# A nanobody against a Bergeyella DUF465 protein, substitution by substitution

A phenylalanine stands out among the leucines, methionines and polar side chains on one largely helical face of the DUF465 domain-containing protein from Bergeyella porcorum. That face was the target of a nanobody, whose mutants were each compared with the current lead, the best design up to that point. All structures and changes in binding described here came from computation, and none from experiment.

Target sequence: MCDINTKFRLHQDKINTLRAHYPRFERIYTEYEMMEQQFSLLENSDETLALPDDFINAIALQISYLEDEIEDWLLEERD

Starting nanobody: QVQLQESGGGLVQAGSSLRLACAATGSISSFSFLGWYRQAPGKQRGMVAIITSTGSTIYADSVKGRFTISRDNAKNTVYLQMNSLKPEDTATYYCHAAEIPEFLGRPYIYQYWGQGTQVTVSS

Predicted starting complex, target first:
């Protein structure tokens, strides 16, 4: 499992370029991949009802913020 | 079997600082999410802060700018630095850890809670 079947599939070339040139973007994108992967595992588990509602909502909101930040990077001319 | 034990609570005046610690009996490096929750009498338990395995942090709006979560993997300890404490921060604070391993291609959720430490902030 290494592909993000997600929002940014069509932007992978630019994402790879940004990751290679900007350490801050690499940290942001690595966090996004980890959180999205873990959140997907949570959503696919039969046991999610045992987790705090605030936990799940906080993770989902943070993913949304990371996506917004990634989008800002993708729209900006940085190279 | 992982056990979590909180420490560092107490009675302080508004404006003071406290540092909570959560010691684990095993390695915390494998936990995807570590965090602090709090519950005041008559209220539902609410998220305070979460720290991920990559070190990213998530905070409740009510504590942003005042509280800082951190982890020390070598000491198997999660910290919550609480500055500029307010009476509204009075609660029992609980440490929480979650791990989502896969076995035979199926994800499982393991979570652990501490017993809580009391923080009381007087005006």
């Amino acid at each position: 499992m290494c592909d993000i079947n997600t929002k940014f599939r069509l932007h992978q070339d630019k994402i790879n370029t940004l990751r290679a040139h900007y350490p801050r973007f690499e940290r942001i994108y690595t966090e996004y991949e980890m959180m999205e992967q873990q959140f997907s595992l949570l959503e696919n588990s039969d046991e999610t009802l045992a987790l705090p509602d605030d936990f799940i909502n906080a993770i989902a909101l943070q993913i949304s913020y990371l996506e917004d930040e990634i989008e800002d990077w993708l729209l900006e001319e940085r190279d | 079997q992982v056990q979590l034990q909180e420490s560092g609570g107490g009675l302080v005046q508004a404006g003071s600082s406290l540092r909570l610690a959560c010691a684990a009996t095993g390695s915390i490096s494998s936990f995807s999410f570590l965090g602090w929750y709090r519950q005041a009498p008559g209220k539902q338990r609410g998220m305070v802060a979460i720290i991920t395995s990559t070190g990213s942090t998530i905070y409740a709006d009510s504590v942003k700018g005042r509280f800082t979560i951190s982890r020390d993997n070598a000491k198997n300890t999660v910290y919550l630095q609480m500055n500029s404490l307010k009476p509204e921060d009075t609660a029992t604070y609980y440490c929480h850890a979650a791990e989502i391993p896969e076995f035979l291609g199926r994800p499982y959720i393991y979570q652990y809670w501490g017993q809580g430490t009391q923080v009381t902030v007087s005006s």

Residues are numbered sequentially along each chain, without an antibody numbering scheme.

In the starting model, the binder's Phe33 in CDR1 and Ile50 in CDR2 lay against that phenylalanine, the target's Phe55. The rest of CDR2 reached the target's Glu31, Met34, Ala58 and Gln62, while CDR3 covered Leu41, Leu42 and the stretch from Ser45 to Leu51. The binder's framework residues Tyr37, Met47 and Trp113 met the target at Pro52 and Asp54.

## Ile109 to Val

Shortening the binder's Ile109 to Val left the modelled interface essentially unchanged. In CDR3, the isoleucine had rested against the target's Leu42, Ser45, Glu47, Thr48 and Leu51, with a backbone hydrogen bond to Glu47. Valine kept only the leucine contacts, which suggested that these were the ones that mattered most. The starting design remained the current lead.

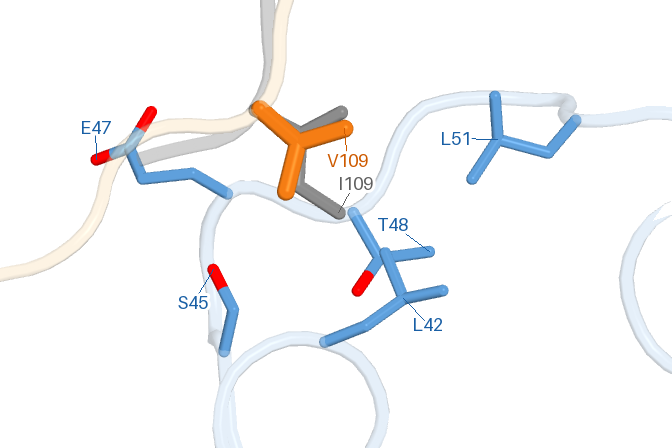
Ile109 to Val beside the target's Leu42, Ser45, Glu47, Thr48 and Leu51, with the old side chain in gray, the new one in orange and target residues in blue. Dashes in these pictures mark polar contacts in a single prediction; the text follows the consensus of the predictions, so the two can differ.

## Ile109 to Tyr

With the same Ile109 changed to Tyr, the modelled interface deteriorated sharply. The mutant could not be placed reliably on the target, so there were no new contacts to inspect. A space between leucines that accepted either isoleucine or valine was probably too tight for an aromatic ring, and the substitution was dropped.

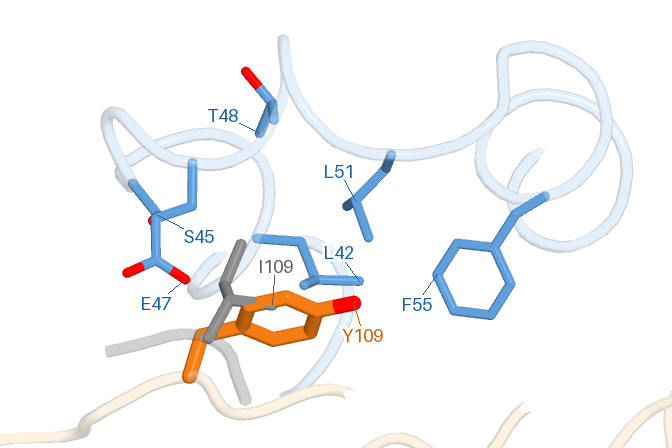
Ile109 to Tyr, shown with the target's Leu42, Ser45, Glu47, Thr48, Leu51 and Phe55.

## Ser53 to Thr

Changing Ser53 to Thr in the binder's CDR2 made no appreciable difference to the modelled interface. Serine only grazed the target's Met34, and threonine did the same, its extra methyl group apparently finding little to bury itself against. The current lead kept its serine.

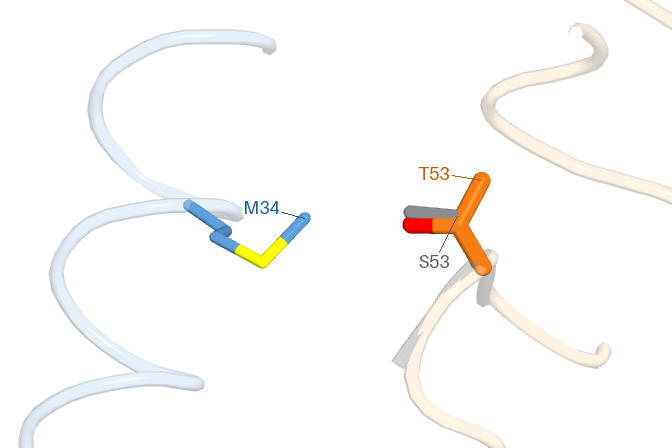
Ser53 to Thr near the target's Met34.

## Ser32 to Asp, Ser56 to Phe, Glu99 to Pro and Pro101 to Ala

This mutant combined Ser32 to Asp, Ser56 to Phe, Glu99 to Pro and Pro101 to Ala, and the modelled interface deteriorated. The binder's Ser32 had hydrogen-bonded to the target's Gln38, and its Ser56 to the target's Glu31. Neither of the CDR3 residues had made a consistent contact, although moving a proline can reshape a loop. With no dependable model of the complex and no way to separate the substitutions, all were discarded.

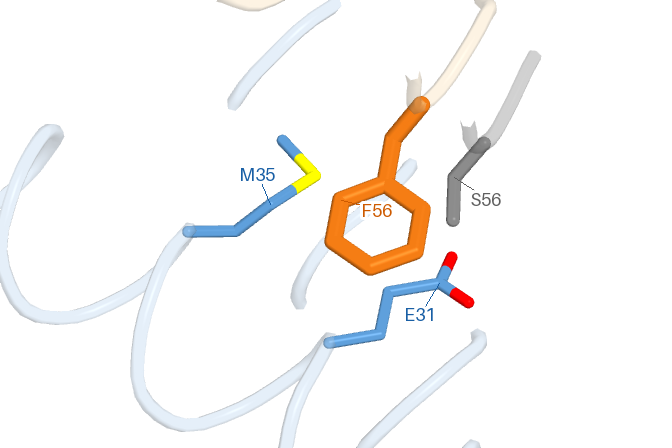
Ser56 to Phe, one of this mutant's substitutions, with the target's Glu31 and Met35.

## Pro107 to Tyr

Replacing the binder's Pro107 with Tyr caused the modelled interface to deteriorate. Proline had sat on the target's Leu41, whereas the tyrosine mutant found no convincing binding position. The large ring may have fitted poorly, or CDR3 may have missed the backbone restraint that proline provides. Proline stayed.

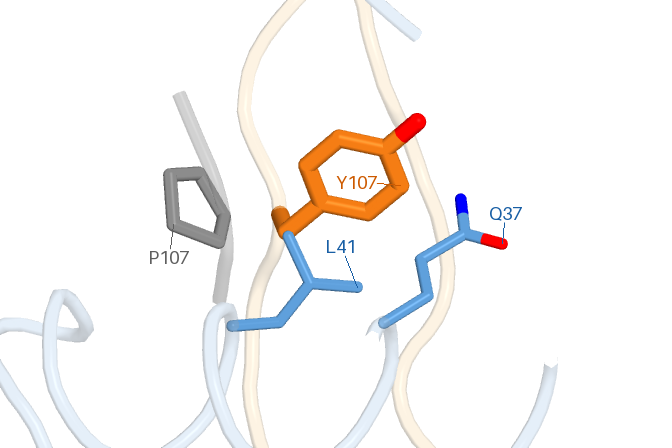
Pro107 to Tyr, with the target's Gln37 and Leu41.

## Gln111 to Leu

When Gln111 became Leu in the binder, the modelled interface deteriorated severely. Glutamine had lain against the target's Leu51 and hydrogen-bonded to the backbone of Ala50, and without it the placement of the nanobody became uncertain. A leucine side chain cannot make that bond, so the likely cost was a polar anchor on the target's loop. The substitution was not kept.

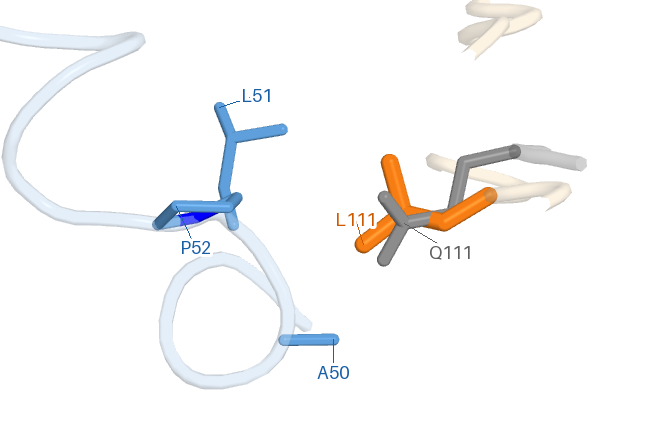
Gln111 to Leu next to the target's Ala50, Leu51 and Pro52.

## Glu102 to Leu

The modelled interface was about the same after the binder's Glu102 was changed to Leu. Glutamate had leaned on the target's Leu41, and leucine, though a better chemical match in principle, only brushed it. A hydrophobic side chain probably gains little unless its shape brings it into contact. The current lead was unchanged.

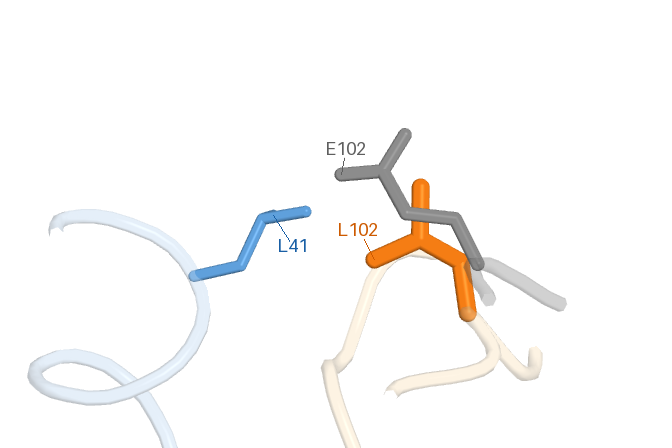
Glu102 to Leu beside the target's Leu41.

## Ser56 to Asn

Substituting Asn for the binder's Ser56 left the modelled interface no better and no worse, although the nanobody shifted on the target. Serine had bonded to the target's Glu31, while asparagine hydrogen-bonded to Gln62 and rested on Tyr65.

In the new position, the binder's Thr52 also bonded to the target's Gln62, and its Phe33 exchanged the target's Gln38 for Met35 and Gln62. The binder's Ser32 lost its bond to Gln38, and Ile50 came off Phe55. Gains and losses seemed to cancel, and the mutant was set aside.

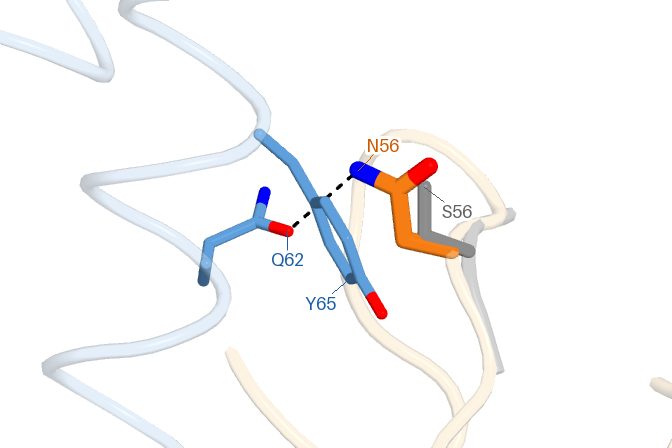
Ser56 to Asn with the target's Gln62 and Tyr65, the previous binder superimposed on the new pose.

## Ser56 to Tyr

With Ser56 changed to Tyr, the modelled interface deteriorated. No trustworthy arrangement replaced the one in which the binder's serine bonded to the target's Glu31. Since asparagine had come with a shift of the whole nanobody, and phenylalanine had been part of another poorly placed mutant, there was probably little room here. Tyrosine was rejected.

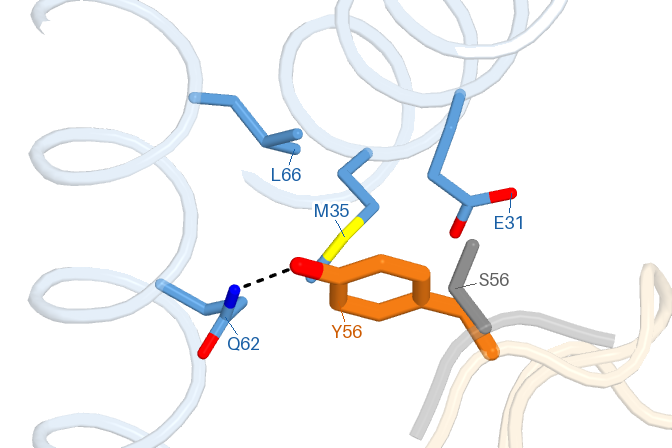
Ser56 to Tyr among the target's Glu31, Met35, Gln62 and Leu66.

## Phe103 to Ile

Exchanging Phe103 for Ile in the binder's CDR3 improved the modelled interface greatly. Neither side chain made lasting contact with the target, and the differences appeared elsewhere. The binder's Thr52 now lay against the target's Glu31 and hydrogen-bonded to it, and the backbone of the binder's Ile100 bonded to the target's Gln38. The smaller residue may have let CDR3 settle differently, though the contacts did not reveal how. This mutant became the current lead.

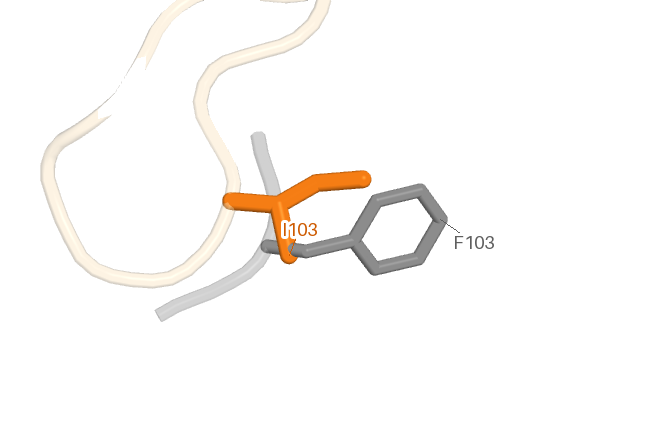
Phe103 to Ile, with no target residue near enough to be drawn.

## Tyr108 to Arg

On the Ile103 lead, changing Tyr108 to Arg made the modelled interface deteriorate markedly. Tyrosine had scarcely reached the target's Glu47, whereas arginine formed a salt bridge with it, and the binder's Ile50 gained contact with the target's Ile59. However, the binder's Thr52 left the target's Met34, and Ile100 lost its backbone bond to Gln38. The charge pair evidently did not make up for whatever else was disturbed, and tyrosine was retained.

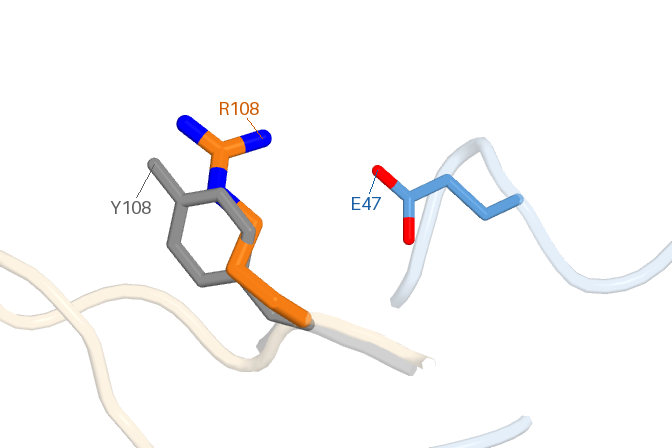
Tyr108 to Arg opposite the target's Glu47.

## Ser56 to Gly

Trimming the binder's Ser56 to Gly improved the modelled interface. Glycine hydrogen-bonded to the target's Glu31 through its backbone, so no side chain was needed to hold that partner, and the binder's Thr54 came to rest on the target's Thr30 and Glu31. Losing the side chain plausibly let CDR2 sit closer to the helix, in keeping with the results for larger residues. Gly56 joined Ile103 in the current lead.

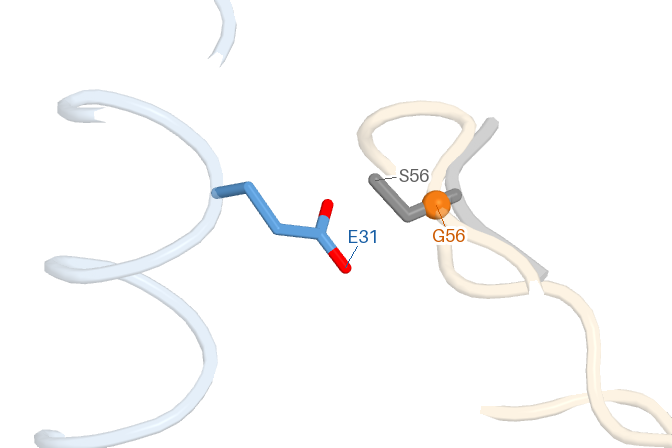
Ser56 to Gly at the target's Glu31.

## Tyr108 to Arg, with Gly56 present

Tyr108 to Arg, repeated on the lead carrying Gly56, left the modelled interface roughly level. Arginine again replaced a glancing contact with a salt bridge to the target's Glu47. This time the binder's Thr54 slipped off the target's Glu31, and its Ile58 off Ala58. The effect of the substitution thus seemed to depend on the rest of the nanobody, and it was not adopted.

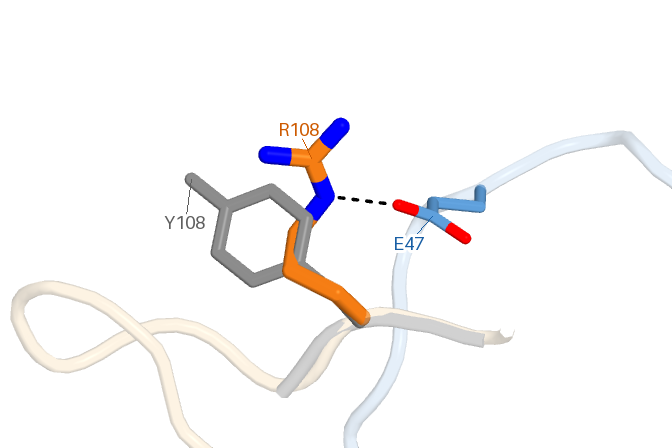
Tyr108 to Arg in the Gly56 background, with the target's Glu47.

## Ala98 to Val, Glu102 to Val, Tyr108 to Arg and Ile109 to Val

When Ala98 to Val, Glu102 to Val, Tyr108 to Arg and Ile109 to Val were made together in CDR3, the modelled interface improved. Val98 reached the target's Phe55, where alanine had made no regular contact, and Val102 took over glutamate's place on Leu41. Arg108 both lay against the target's Glu47 and formed the salt bridge. Val109 held the target's Leu42 and Leu51 and kept the backbone bond to Glu47, while giving up Ser45 and Thr48.

Elsewhere, the binder's Pro107 gained a backbone bond to the target's Ser45, and Thr52 reached Met35. The binder's Thr54 no longer rested on the target's Thr30 and Glu31, and Ile100 lost its backbone bond to Gln38.

The added hydrophobic contact with Phe55 was an appealing explanation, but Val98 and Val102 were never tried alone, and Arg108 and Val109 had brought no gain singly. The credit belonged to the set, which passed whole into the current lead.

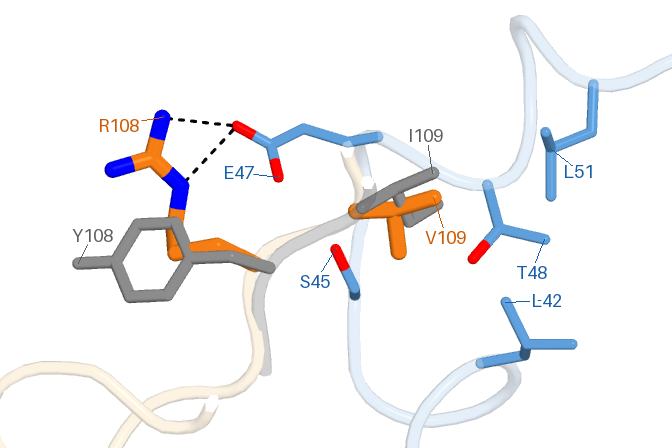
Ile109 to Val and Tyr108 to Arg, with the target's Leu42, Ser45, Glu47, Thr48 and Leu51.

## Ile50 to Gly

Reducing the binder's Ile50 to Gly made the modelled interface deteriorate steeply. Isoleucine had covered part of the target's Phe55, and glycine made no stable contact at all. The binder's His96 now touched Phe55 and its Met47 touched the target's Ala58, but a hydrophobic gap probably remained, perhaps with a looser CDR2. Isoleucine was kept.

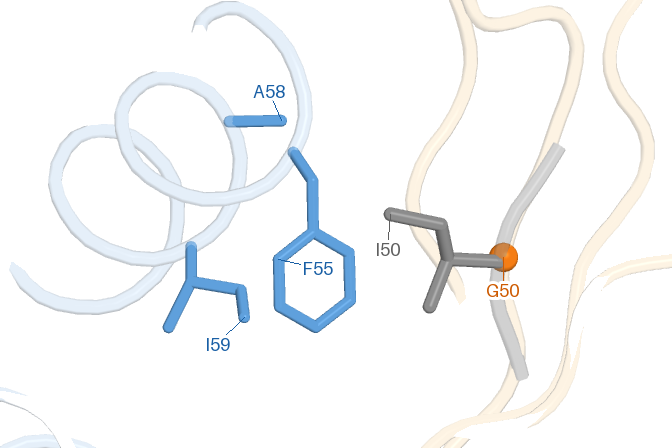
Ile50 to Gly facing the target's Phe55, Ala58 and Ile59.

## Phe33 to Leu, Ser53 to Glu, Pro107 to Thr and Arg108 to Tyr

Combining Phe33 to Leu, Ser53 to Glu, Pro107 to Thr and Arg108 to Tyr led to a large deterioration of the modelled interface. Leu33 still met the target's Phe55 and Ile59 but no longer Gln38. Glu53, in place of a serine that skimmed the target's Met34, hydrogen-bonded to Gln38, while the binder's Ser32 lost that partner entirely. Thr107 preserved proline's contacts except with the target's Asn44, and Tyr108 gave up the salt bridge for a faint touch on Ser45 and Glu47.

The binder's Thr52 also left the target's Met34, although its Ile58 gained Ile59 and its His96 gained Phe55. The reorganization around Gln38 may have been costly, but no single substitution could be blamed, and none was carried forward.

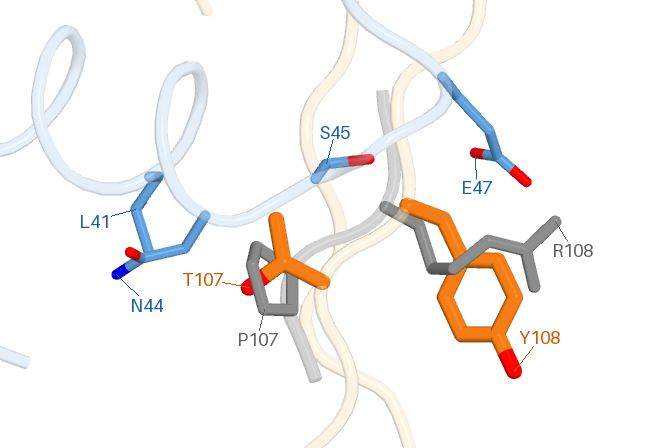
Pro107 to Thr and Arg108 to Tyr, with the target's Leu41, Asn44, Ser45 and Glu47.

## The resulting nanobody and its site

The best design carried Gly56, Val98, Val102, Ile103, Arg108 and Val109. Its interface was predicted with confidence and was greatly improved over that of the starting model.

Final nanobody: QVQLQESGGGLVQAGSSLRLACAATGSISSFSFLGWYRQAPGKQRGMVAIITSTGGTIYADSVKGRFTISRDNAKNTVYLQMNSLKPEDTATYYCHAVEIPVILGRPRVYQYWGQGTQVTVSS

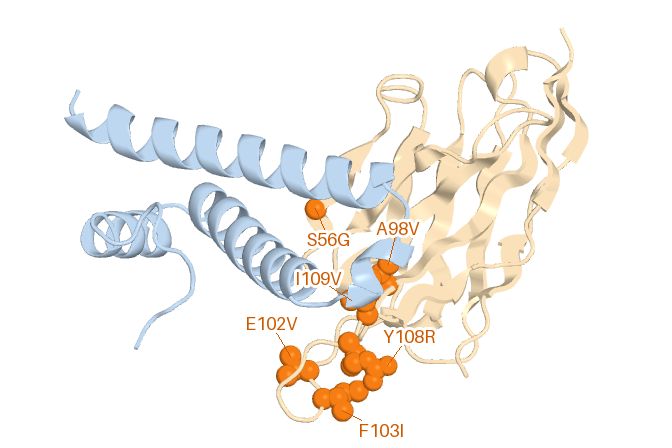
The whole final complex, with the target in pale blue, the binder in pale orange and the side chains that differ from the start as orange spheres.

The predictions favored a binder that covered the target's hydrophobic residues with closely fitting side chains. The target's Phe55 was met by the binder's Phe33, Val98 and Ile50, the last of which tolerated removal of its side chain very poorly. The target's Leu41, Leu42 and Leu51 were covered by the binder's Ile100, Val102, Pro107 and Val109, with either valine or isoleucine serving at 109. The framework contacts with the target's Pro52 and Asp54 persisted but were never varied.

Around that core, the models favored polar partners: the binder's Gln111 for the backbone of the target's Ala50, Ser32 for Gln38, and Thr52 and Thr54 for Glu31. Glycine was preferred at binder position 56, and isoleucine over phenylalanine at 103, even though that residue lay off the interface. The binder's Arg108 paired with the target's Glu47 but was part of a gain only alongside other CDR3 substitutions.

The predictions argued against tyrosine at binder positions 56, 107 and 109, against trading Gln111 for leucine, against leaving a hole beside the target's Phe55, and against assuming that a new salt bridge would by itself make a better binder.